# A nanobody against the helical face of a bacterial DUF1064 protein

The surface covered by the nanobody lay mainly along a helix of the target, a bacterial DUF1064 domain-containing protein, and spread onto the adjoining loops and strands. It presented charged, polar and hydrophobic side chains to the binder's three complementarity-determining regions (CDRs).

Target sequence: MSKYFNVKTELHGVTFASQKEAGRYQELLWMQRAGFVRNIELQPRYDLVVNGKKCGFYKADFRYEDAKTGNAVVEDVKNENTRTAVFALKKKLVKALYDIDIVEVY

Starting nanobody: QVKLEESGGGLVQAGGSLRLSCAASERSLSNRIMAWFRQAPGAEREFVAVIGWYGQKTYYADSVKGRFTISRDNAKVTVYLQMNNLKREDTAVYFCAVLALSSVDYTPSSMEYWGQGTQVTVSS

Predicted complex (target, then binder):
């Protein structure tokens, strides 16, 4: 068991690491029905390739399109215990490689 | 045992304002979609407003748009309904509710938890 105490939750046939992640997915589905977002993607993956060499990958919780702006939003659900140094580094690499600002959802 | 406790109801003149509060007993409800419903005598419960927890997106029934505002304080696990420019047709028992995780609909059957209700009476 890691130092993070999260309750796993199954929702709509998908298993989440915590109720907070499941609650955000529900909220995004609700927002999609209301027309605020579209094209919700779970667990989007970003390979961390530097000078042609794969150094790892980053997997966020959600990616979706803001319906008003058309912009992609990439979210990762966090609490104070899950914001690790590895996450912070990977967030910087995703910004450098893809020009994506990962949104931390607290 | 989950509890939702509404307060702030009462008697008010038409054109007046009231602010309802709904305090939740469980911290985990701060990450849930919450809503207000109302029920006039002899009527079915009807949707009033809903609020998400992150970014706090809101949606309102057409009959209350522009007059009512739903808000929340996640630190207090409390949801509010500010009701302005009240009309006689707003007279009802107002209920706080938590949307079931399995649903994205605003129907009474989609709610997992309900408060006991607070009476709002609008006089002429």
């Amino acid at each position: 068991m890691s130092k993070y105490f999260n309750v796993k939750t199954e929702l709509h046939g998908v298993t989440f690491a915590s109720q907070k992640e499941a609650g955000r997915y529900q909220e995004l589905l609700w927002m999609q029905r209301a027309g605020f977002v579209r094209n919700i993607e779970l667990q989007p993956r970003y390979d961390l390739v530097v000078n042609g060499k794969k150094c790892g990958f980053y997997k966020a919780d959600f990616r979706y399109e803001d319906a008003k702006t058309g912009n992609a939003v990439v979210e990762d659900v966090k609490n104070e215990n899950t914001r690790t140094a590895v996450f912070a580094l990977k967030k910087k690499l995703v910004k450098a490689l893809y020009d994506i600002d990962i949104v931390e959802v607290y | 045992q989950v509890k939702l406790e509404e307060s702030g109801g009462g008697l008010v003149q038409a054109g007046g304002s009231l602010r309802l509060s709904c305090a939740a007993s469980e911290r985990s409800l701060s990450n849930r979609i919450m809503a207000w419903f109302r029920q006039a005598p002899g009527a079915e419960r009807e949707f009033v407003a809903v609020i998400g927890w992150y970014g706090q997106k809101t949606y309102y029934a057409d009959s209350v748009k522009g007059r009512f505002t739903i808000s929340r304080d996640n630190a207090k696990v409390t949801v509010y309904l500010q009701m302005n420019n009240l009309k006689r047709e707003d007279t009802a028992v107002y209920f706080c509710a938590v949307l079931a995780l399995s649903s994205v609909d605003y129907t009474p059957s989609s709610m997992e938890y309900w408060g006991q209700g607070t009476q709002v009476t609008v006089s002429s």

Residues are numbered sequentially along each chain, without an antibody numbering scheme. All structures and binding outcomes were computed, and none was measured.

At the outset, the target's Trp30 was surrounded by Ile33, Val50, Lys57, Val104 and Tyr106 of the binder. The binder's Trp53 and Tyr54 covered the target around Arg24 and Glu27, while the CDR3 backbone hydrogen-bonded to the target's Gln26. Each step made substitutions in the reference, meaning the best design up to that point, and was judged against it.

## The CDR2 tip and the CDR3 loop

The first step put methionine in place of Tyr54 and tyrosine in place of Ser102, and was predicted to diminish binding sharply. Tyr54 had rested against the target's Arg24 and Val105, with its backbone hydrogen-bonded to Glu27, whereas Ser102 only grazed Leu11, His12 and Gln26. The variant could not be placed reliably on the target. Losing the ring at one site or adding bulk at the other may have been responsible, and the starting design remained the reference.

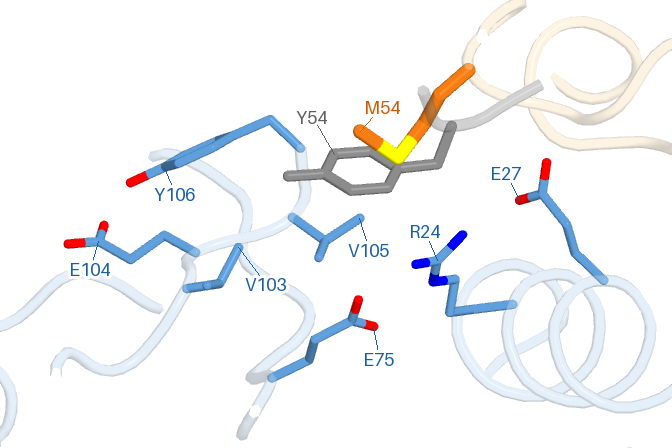
Methionine in place of Tyr54 near the target's Arg24, Glu27 and Val105, with the old side chain gray, the new one orange and target residues blue. These views use one predicted model apiece and draw its polar contacts as dashes; the discussion ignores those that don't recur across predictions.

Aspartate in place of Leu99, with isoleucine in place of Leu101, was expected to hurt badly. Both leucines had only brushed the target around Gln26, yet the pair of substitutions left no dependable model of the complex. Such faint contacts did not explain the loss, though a new charge or a branch near the backbone might have disturbed the shape of CDR3.

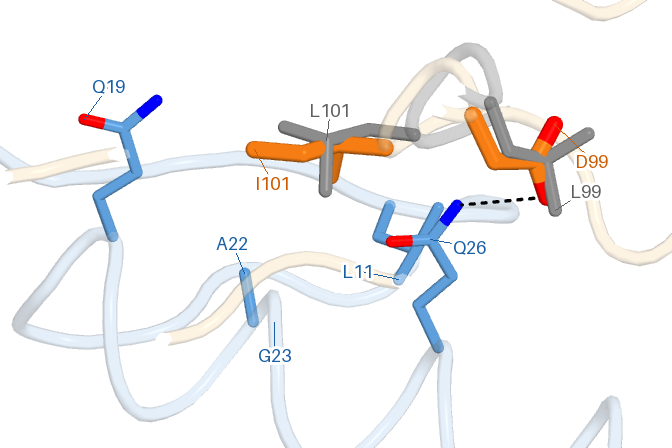
Aspartate in place of Leu99 and isoleucine in place of Leu101, with the target's Leu11, Gly23 and Gln26.

Alanine in place of Tyr54 and lysine in place of Ala100 were together predicted to diminish binding. The backbone hydrogen bonds from these positions to the target's Glu27 and Gln26 survived. Alanine still touched Arg24 but no longer reached the target's Val105. That lost hydrophobic contact was a plausible cause, although the lysine was not tested separately.

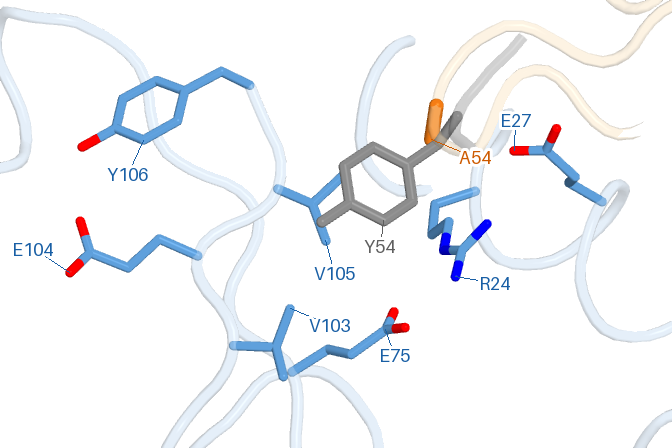
Alanine in place of Tyr54, with the target's Arg24, Glu27 and Val105.

## The rim around the target's Trp30

Arginine in place of Val104 was expected to hurt severely. The valine had nestled against the target's Leu29 and Trp30, and without it the predicted binding arrangement became uncertain. A long, positively charged side chain probably suited this hydrophobic patch poorly, especially with the target's Arg33 nearby.

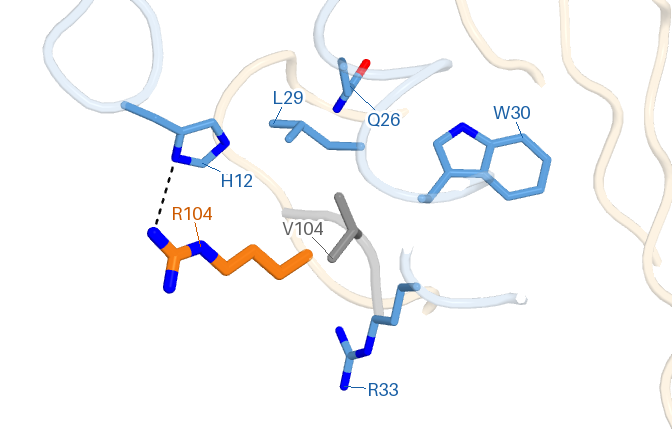
Arginine in place of Val104, with the target's Leu29, Trp30 and Arg33.

Histidine in place of Ser103, combined with tryptophan in place of Val104, was predicted to diminish binding. Histidine kept the backbone hydrogen bond to the target's Gln26, and tryptophan extended the valine's contacts to His12 and Arg33. However, the salt bridge from the binder's Asp105 to Arg33 disappeared. The two rings may have crowded the loop, but the cost could not be assigned to either.

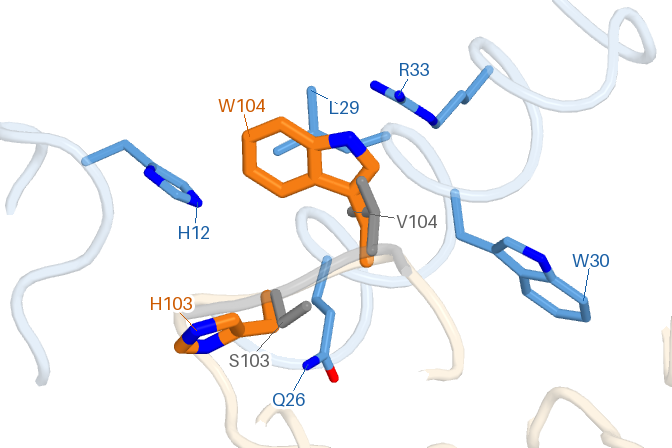
Histidine in place of Ser103 and tryptophan in place of Val104, with the target's His12, Gln26, Leu29, Trp30 and Arg33.

Leucine in place of Tyr59 was predicted to boost binding, and this design became the reference. The tyrosine had made only glancing contact with the target's Trp30, while leucine settled against Trp30, Ala34 and Phe36. Its compact, branched side chain apparently fitted this nonpolar corner better than the flat ring had.

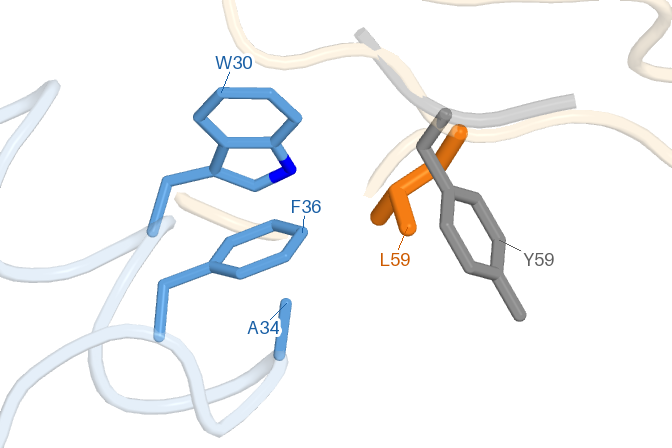
Leucine in place of Tyr59, with the target's Trp30, Ala34 and Phe36.

The combination of aspartate in place of Lys57 and serine in place of Leu101 was expected to hurt greatly. Lysine had lain across the target's Trp30, Met31 and Phe36, and the shorter aspartate lost touch with Trp30. Serine made a backbone hydrogen bond to Gln26, but the binder's Asn31 came away from the target's Lys20. Both substitutions removed hydrocarbon from the interface, which may explain the loss.

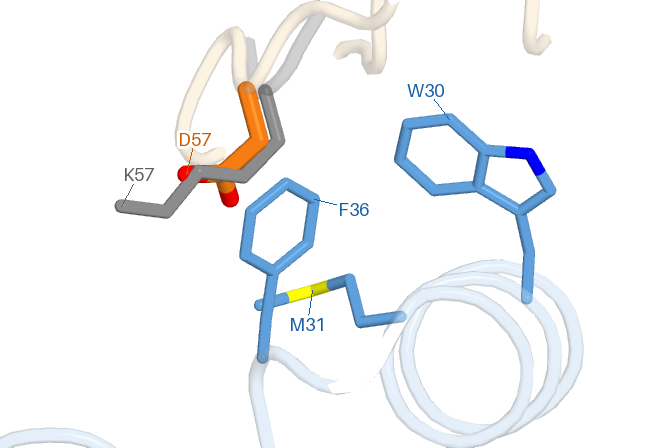
Aspartate in place of Lys57, with the target's Trp30, Met31 and Phe36.

## Along the helix from the target's Lys20 to Glu27

Phenylalanine in place of Asn31 and aspartate in place of Gly55 were expected to help, and both were carried into a new reference. Phenylalanine kept the contact with the target's Lys20. Where glycine had made no lasting contact, aspartate formed a salt bridge with Arg24, touched Met31 and hydrogen-bonded through its backbone to Glu27. These gains seemed to outweigh its proximity to the negative charge of Glu27 and the loss of contact between that residue and the binder's Ile33. The share due to each substitution remained unknown.

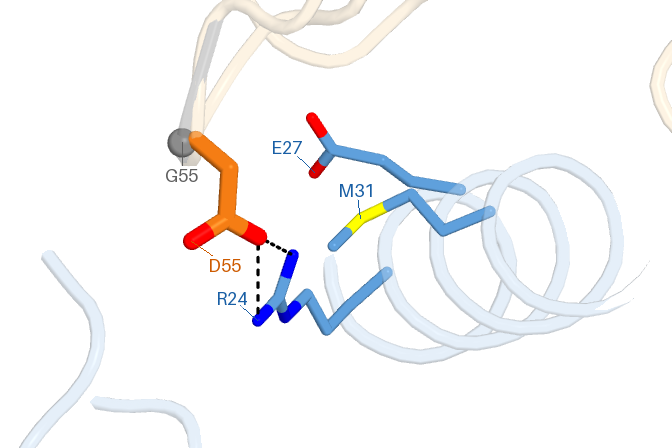
Aspartate in place of Gly55, with the target's Arg24, Glu27 and Met31.

With arginine in place of Leu101, binding was predicted to diminish. Leucine's close contact with the target's Gln26 gave way to a backbone hydrogen bond. Farther off, the binder's Trp53 stopped leaning on the target's Glu27, and Asp55 also drew away from it. The long, charged side chain may have shifted how the nanobody sat on the helix.

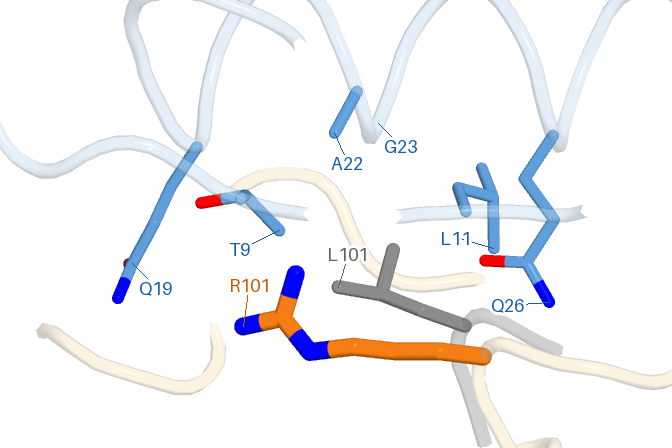
Arginine in place of Leu101, with the target's Leu11, Ala22, Gly23 and Gln26.

Lysine in place of Arg27, alongside valine in place of Leu101, left predicted binding about the same, so the reference stood. Neither residue at binder position 27 engaged the target steadily. Valine made the same exchange of contacts at the target's Gln26 as arginine had, suggesting that arginine's size or charge had mattered more than the exchange itself.

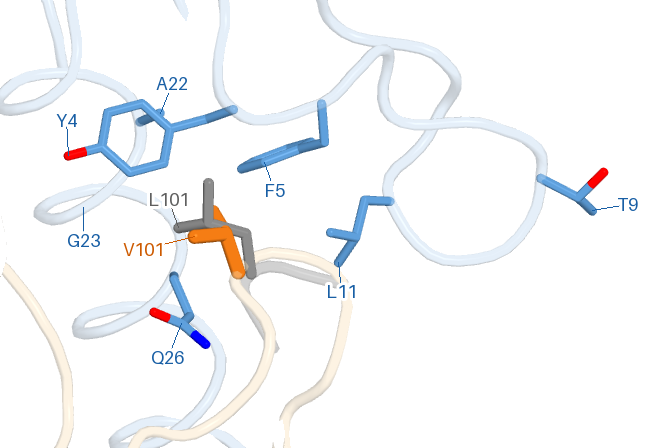
Valine in place of Leu101, with the target's Leu11, Ala22, Gly23 and Gln26.

## CDR3 beside the target's Arg33

Tyrosine in place of Val104 was expected neither to help nor to hurt, and was not kept. It preserved the valine's contacts with the target's Leu29, Trp30 and Arg33, and it both touched and hydrogen-bonded to His12. The site evidently had room for an uncharged ring, although the added contacts brought no net gain.

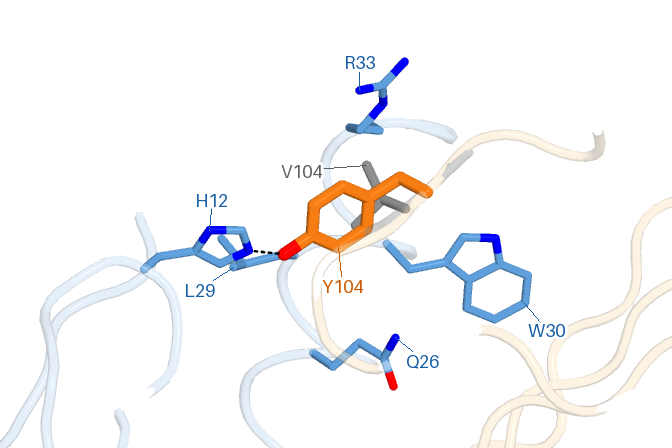
Tyrosine in place of Val104, with the target's His12, Leu29, Trp30 and Arg33.

Tryptophan in place of Arg32 and arginine in place of Asp105 made little difference to predicted binding and were set aside. Binder position 32 stayed peripheral, skimming the target's Tyr4 instead of Gln26. Arg105 lay against the target's Arg33, replacing a salt bridge with neighbouring like charges. Tolerance of this reversal suggested that the bridge contributed little, perhaps because water screened it.

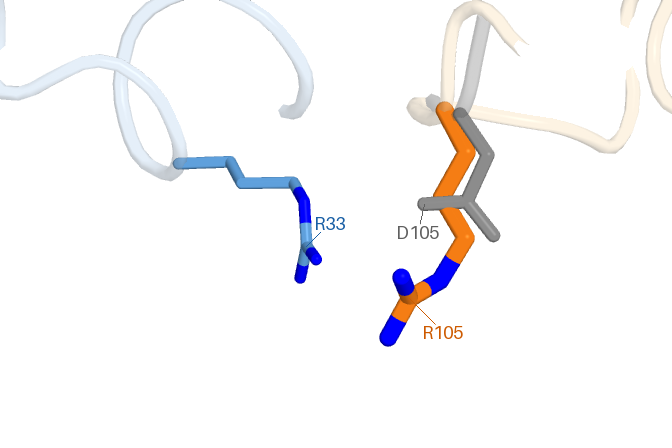
Arginine in place of Asp105, with the target's Arg33.

## Contacts of all three loops with the helix

Glutamate in place of Phe31, with lysine in place of Ser103, was predicted to leave binding essentially unchanged, and neither was retained. Glutamate added a salt bridge to the existing contact with the target's Lys20, while lysine kept the backbone bond to Gln26. Elsewhere, the binder's Ile33 regained Glu27, Leu101 moved from Gln26 to Gln19, and Asp105 lost its bridge to Arg33. These changes may simply have cancelled.

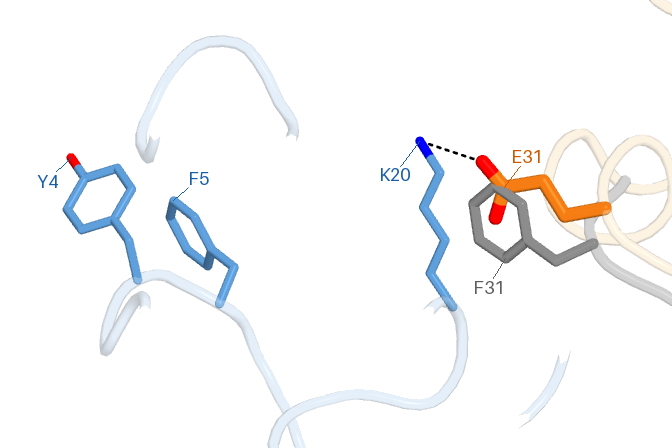
Glutamate in place of Phe31, with the target's Tyr4, Phe5 and Lys20.

Serine in place of Trp53 was expected to have little effect, and the reference kept its tryptophan. That ring had spanned the target's Lys20, Gly23, Arg24, Glu27 and Val105 and hydrogen-bonded to the Gly23 backbone. Serine retained only the backbone bond to Glu27, adding a side-chain bond to the same residue. The new bond may have compensated in part, but the contacts did not explain why so much could be given up.

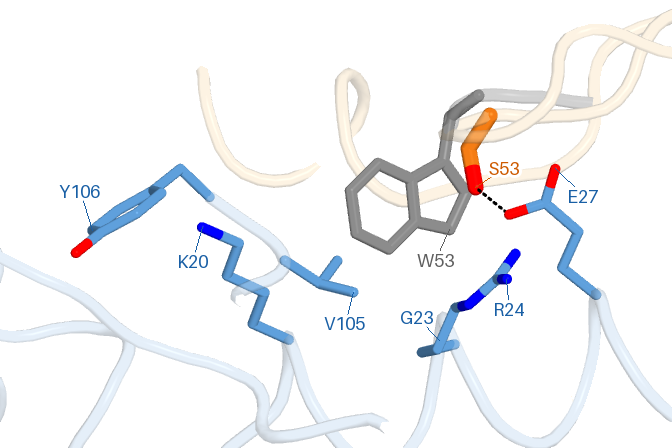
Serine in place of Trp53, with the target's Lys20, Gly23, Arg24, Glu27 and Val105.

Lysine in place of Ala100 and threonine in place of Asp105 were predicted to boost binding, and the pair entered the reference. Lysine made the same backbone hydrogen bond to the target's Gln26 as alanine, and threonine traded the Arg33 salt bridge for a faint touch. No new contact accounted for the gain, and neither substitution could be credited alone. The result did suggest that the earlier pairing of this lysine with Ala54 had suffered mainly from losing the tyrosine.

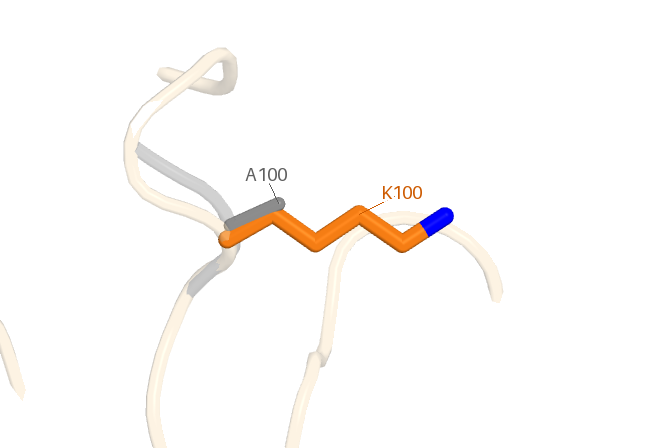
Lysine in place of Ala100, with no target residue near enough to be drawn.

Proline in place of Ser28 and proline in place of Ile33 were expected to hurt considerably. Pro28 lost a marginal contact with the target's Gln19, while Pro33 still met Gln26 and Trp30. The binder's Trp53 withdrew from Lys20 and Gly23, as Tyr54, Leu59 and Ser102 gained contacts with the target's Glu27, Ala34 and His12, respectively. Because the Trp53 ring had appeared dispensable, a wider distortion was the likelier cause, as proline restricts the backbone and cannot donate an amide hydrogen bond.

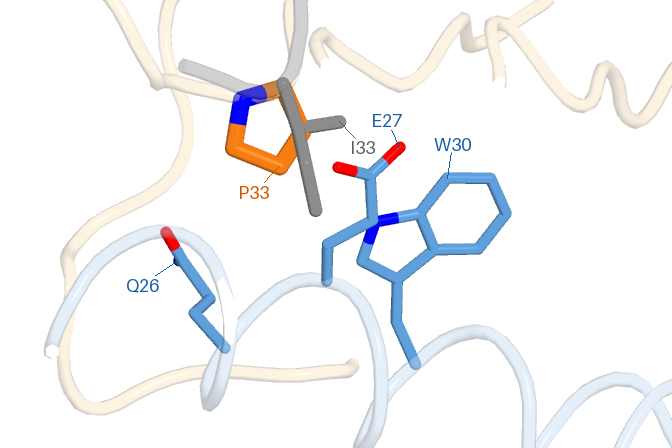
Proline in place of Ile33, with the target's Gln26, Glu27 and Trp30.

Asparagine in place of Asp55, with arginine in place of Lys57, was predicted to bind about as well as the reference and was not adopted. Asparagine turned the salt bridge with the target's Arg24 into a hydrogen bond and removed the like charge beside Glu27, possibly an even trade. Arginine covered Trp30, Met31 and Phe36 as lysine had, consistent with a preference for a long side chain there.

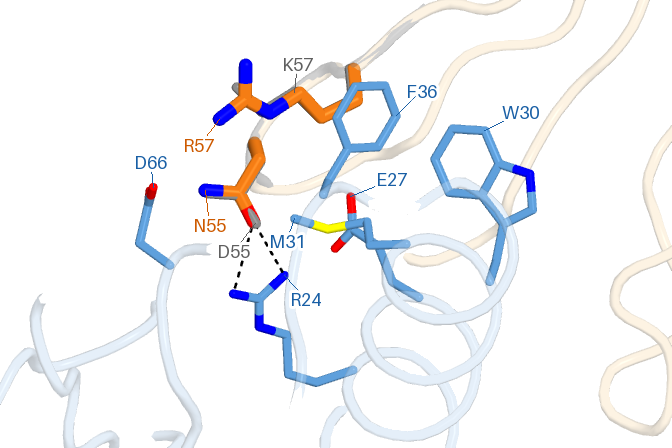
Asparagine in place of Asp55 and arginine in place of Lys57, with the target's Arg24, Glu27, Trp30, Met31 and Phe36.

## The resulting interface

The best design carried Phe31, Asp55, Leu59, Lys100 and Thr105. It was predicted to bind far better than the starting nanobody, and its interface was modelled with confidence.

Final nanobody: QVKLEESGGGLVQAGGSLRLSCAASERSLSFRIMAWFRQAPGAEREFVAVIGWYDQKTLYADSVKGRFTISRDNAKVTVYLQMNNLKREDTAVYFCAVLKLSSVTYTPSSMEYWGQGTQVTVSS

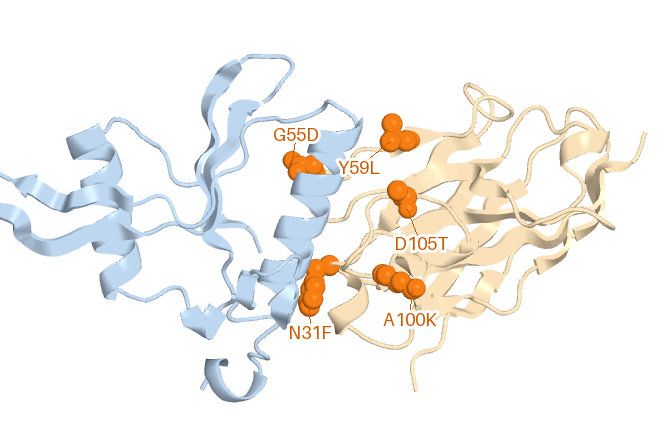
The final complex, with the target pale blue, the binder pale orange and side chains that differ from the start shown as orange spheres.

The predictions favored a binder that enclosed the target's Trp30 with hydrophobic surface, supplied by Ile33, Val50, Leu59, Val104, Tyr106 and the long stem of lysine or arginine at position 57. Leu59, reaching toward the target's Phe36, was the only substitution shown to be favorable on its own. Binder position 104 accepted valine or tyrosine, and position 101 leucine or valine.

Along the helix, the favored designs kept Tyr54 against the target's Arg24 and Val105, aspartate or asparagine at binder position 55 facing Arg24, and backbone hydrogen bonds from CDR2 to Glu27 and from CDR3 to Gln26. Phenylalanine or glutamate at binder position 31 could meet the target's Lys20. Neither the Trp53 ring nor a salt bridge to the target's Arg33 appeared necessary.

The clearest things to avoid were arginine at binder positions 101 and 104. On the less certain evidence of paired substitutions, the predictions also argued against replacing Tyr54, placing aspartate at position 57 or 99, adding bulky rings at 102 or at 103 and 104 together, and introducing prolines into CDR1.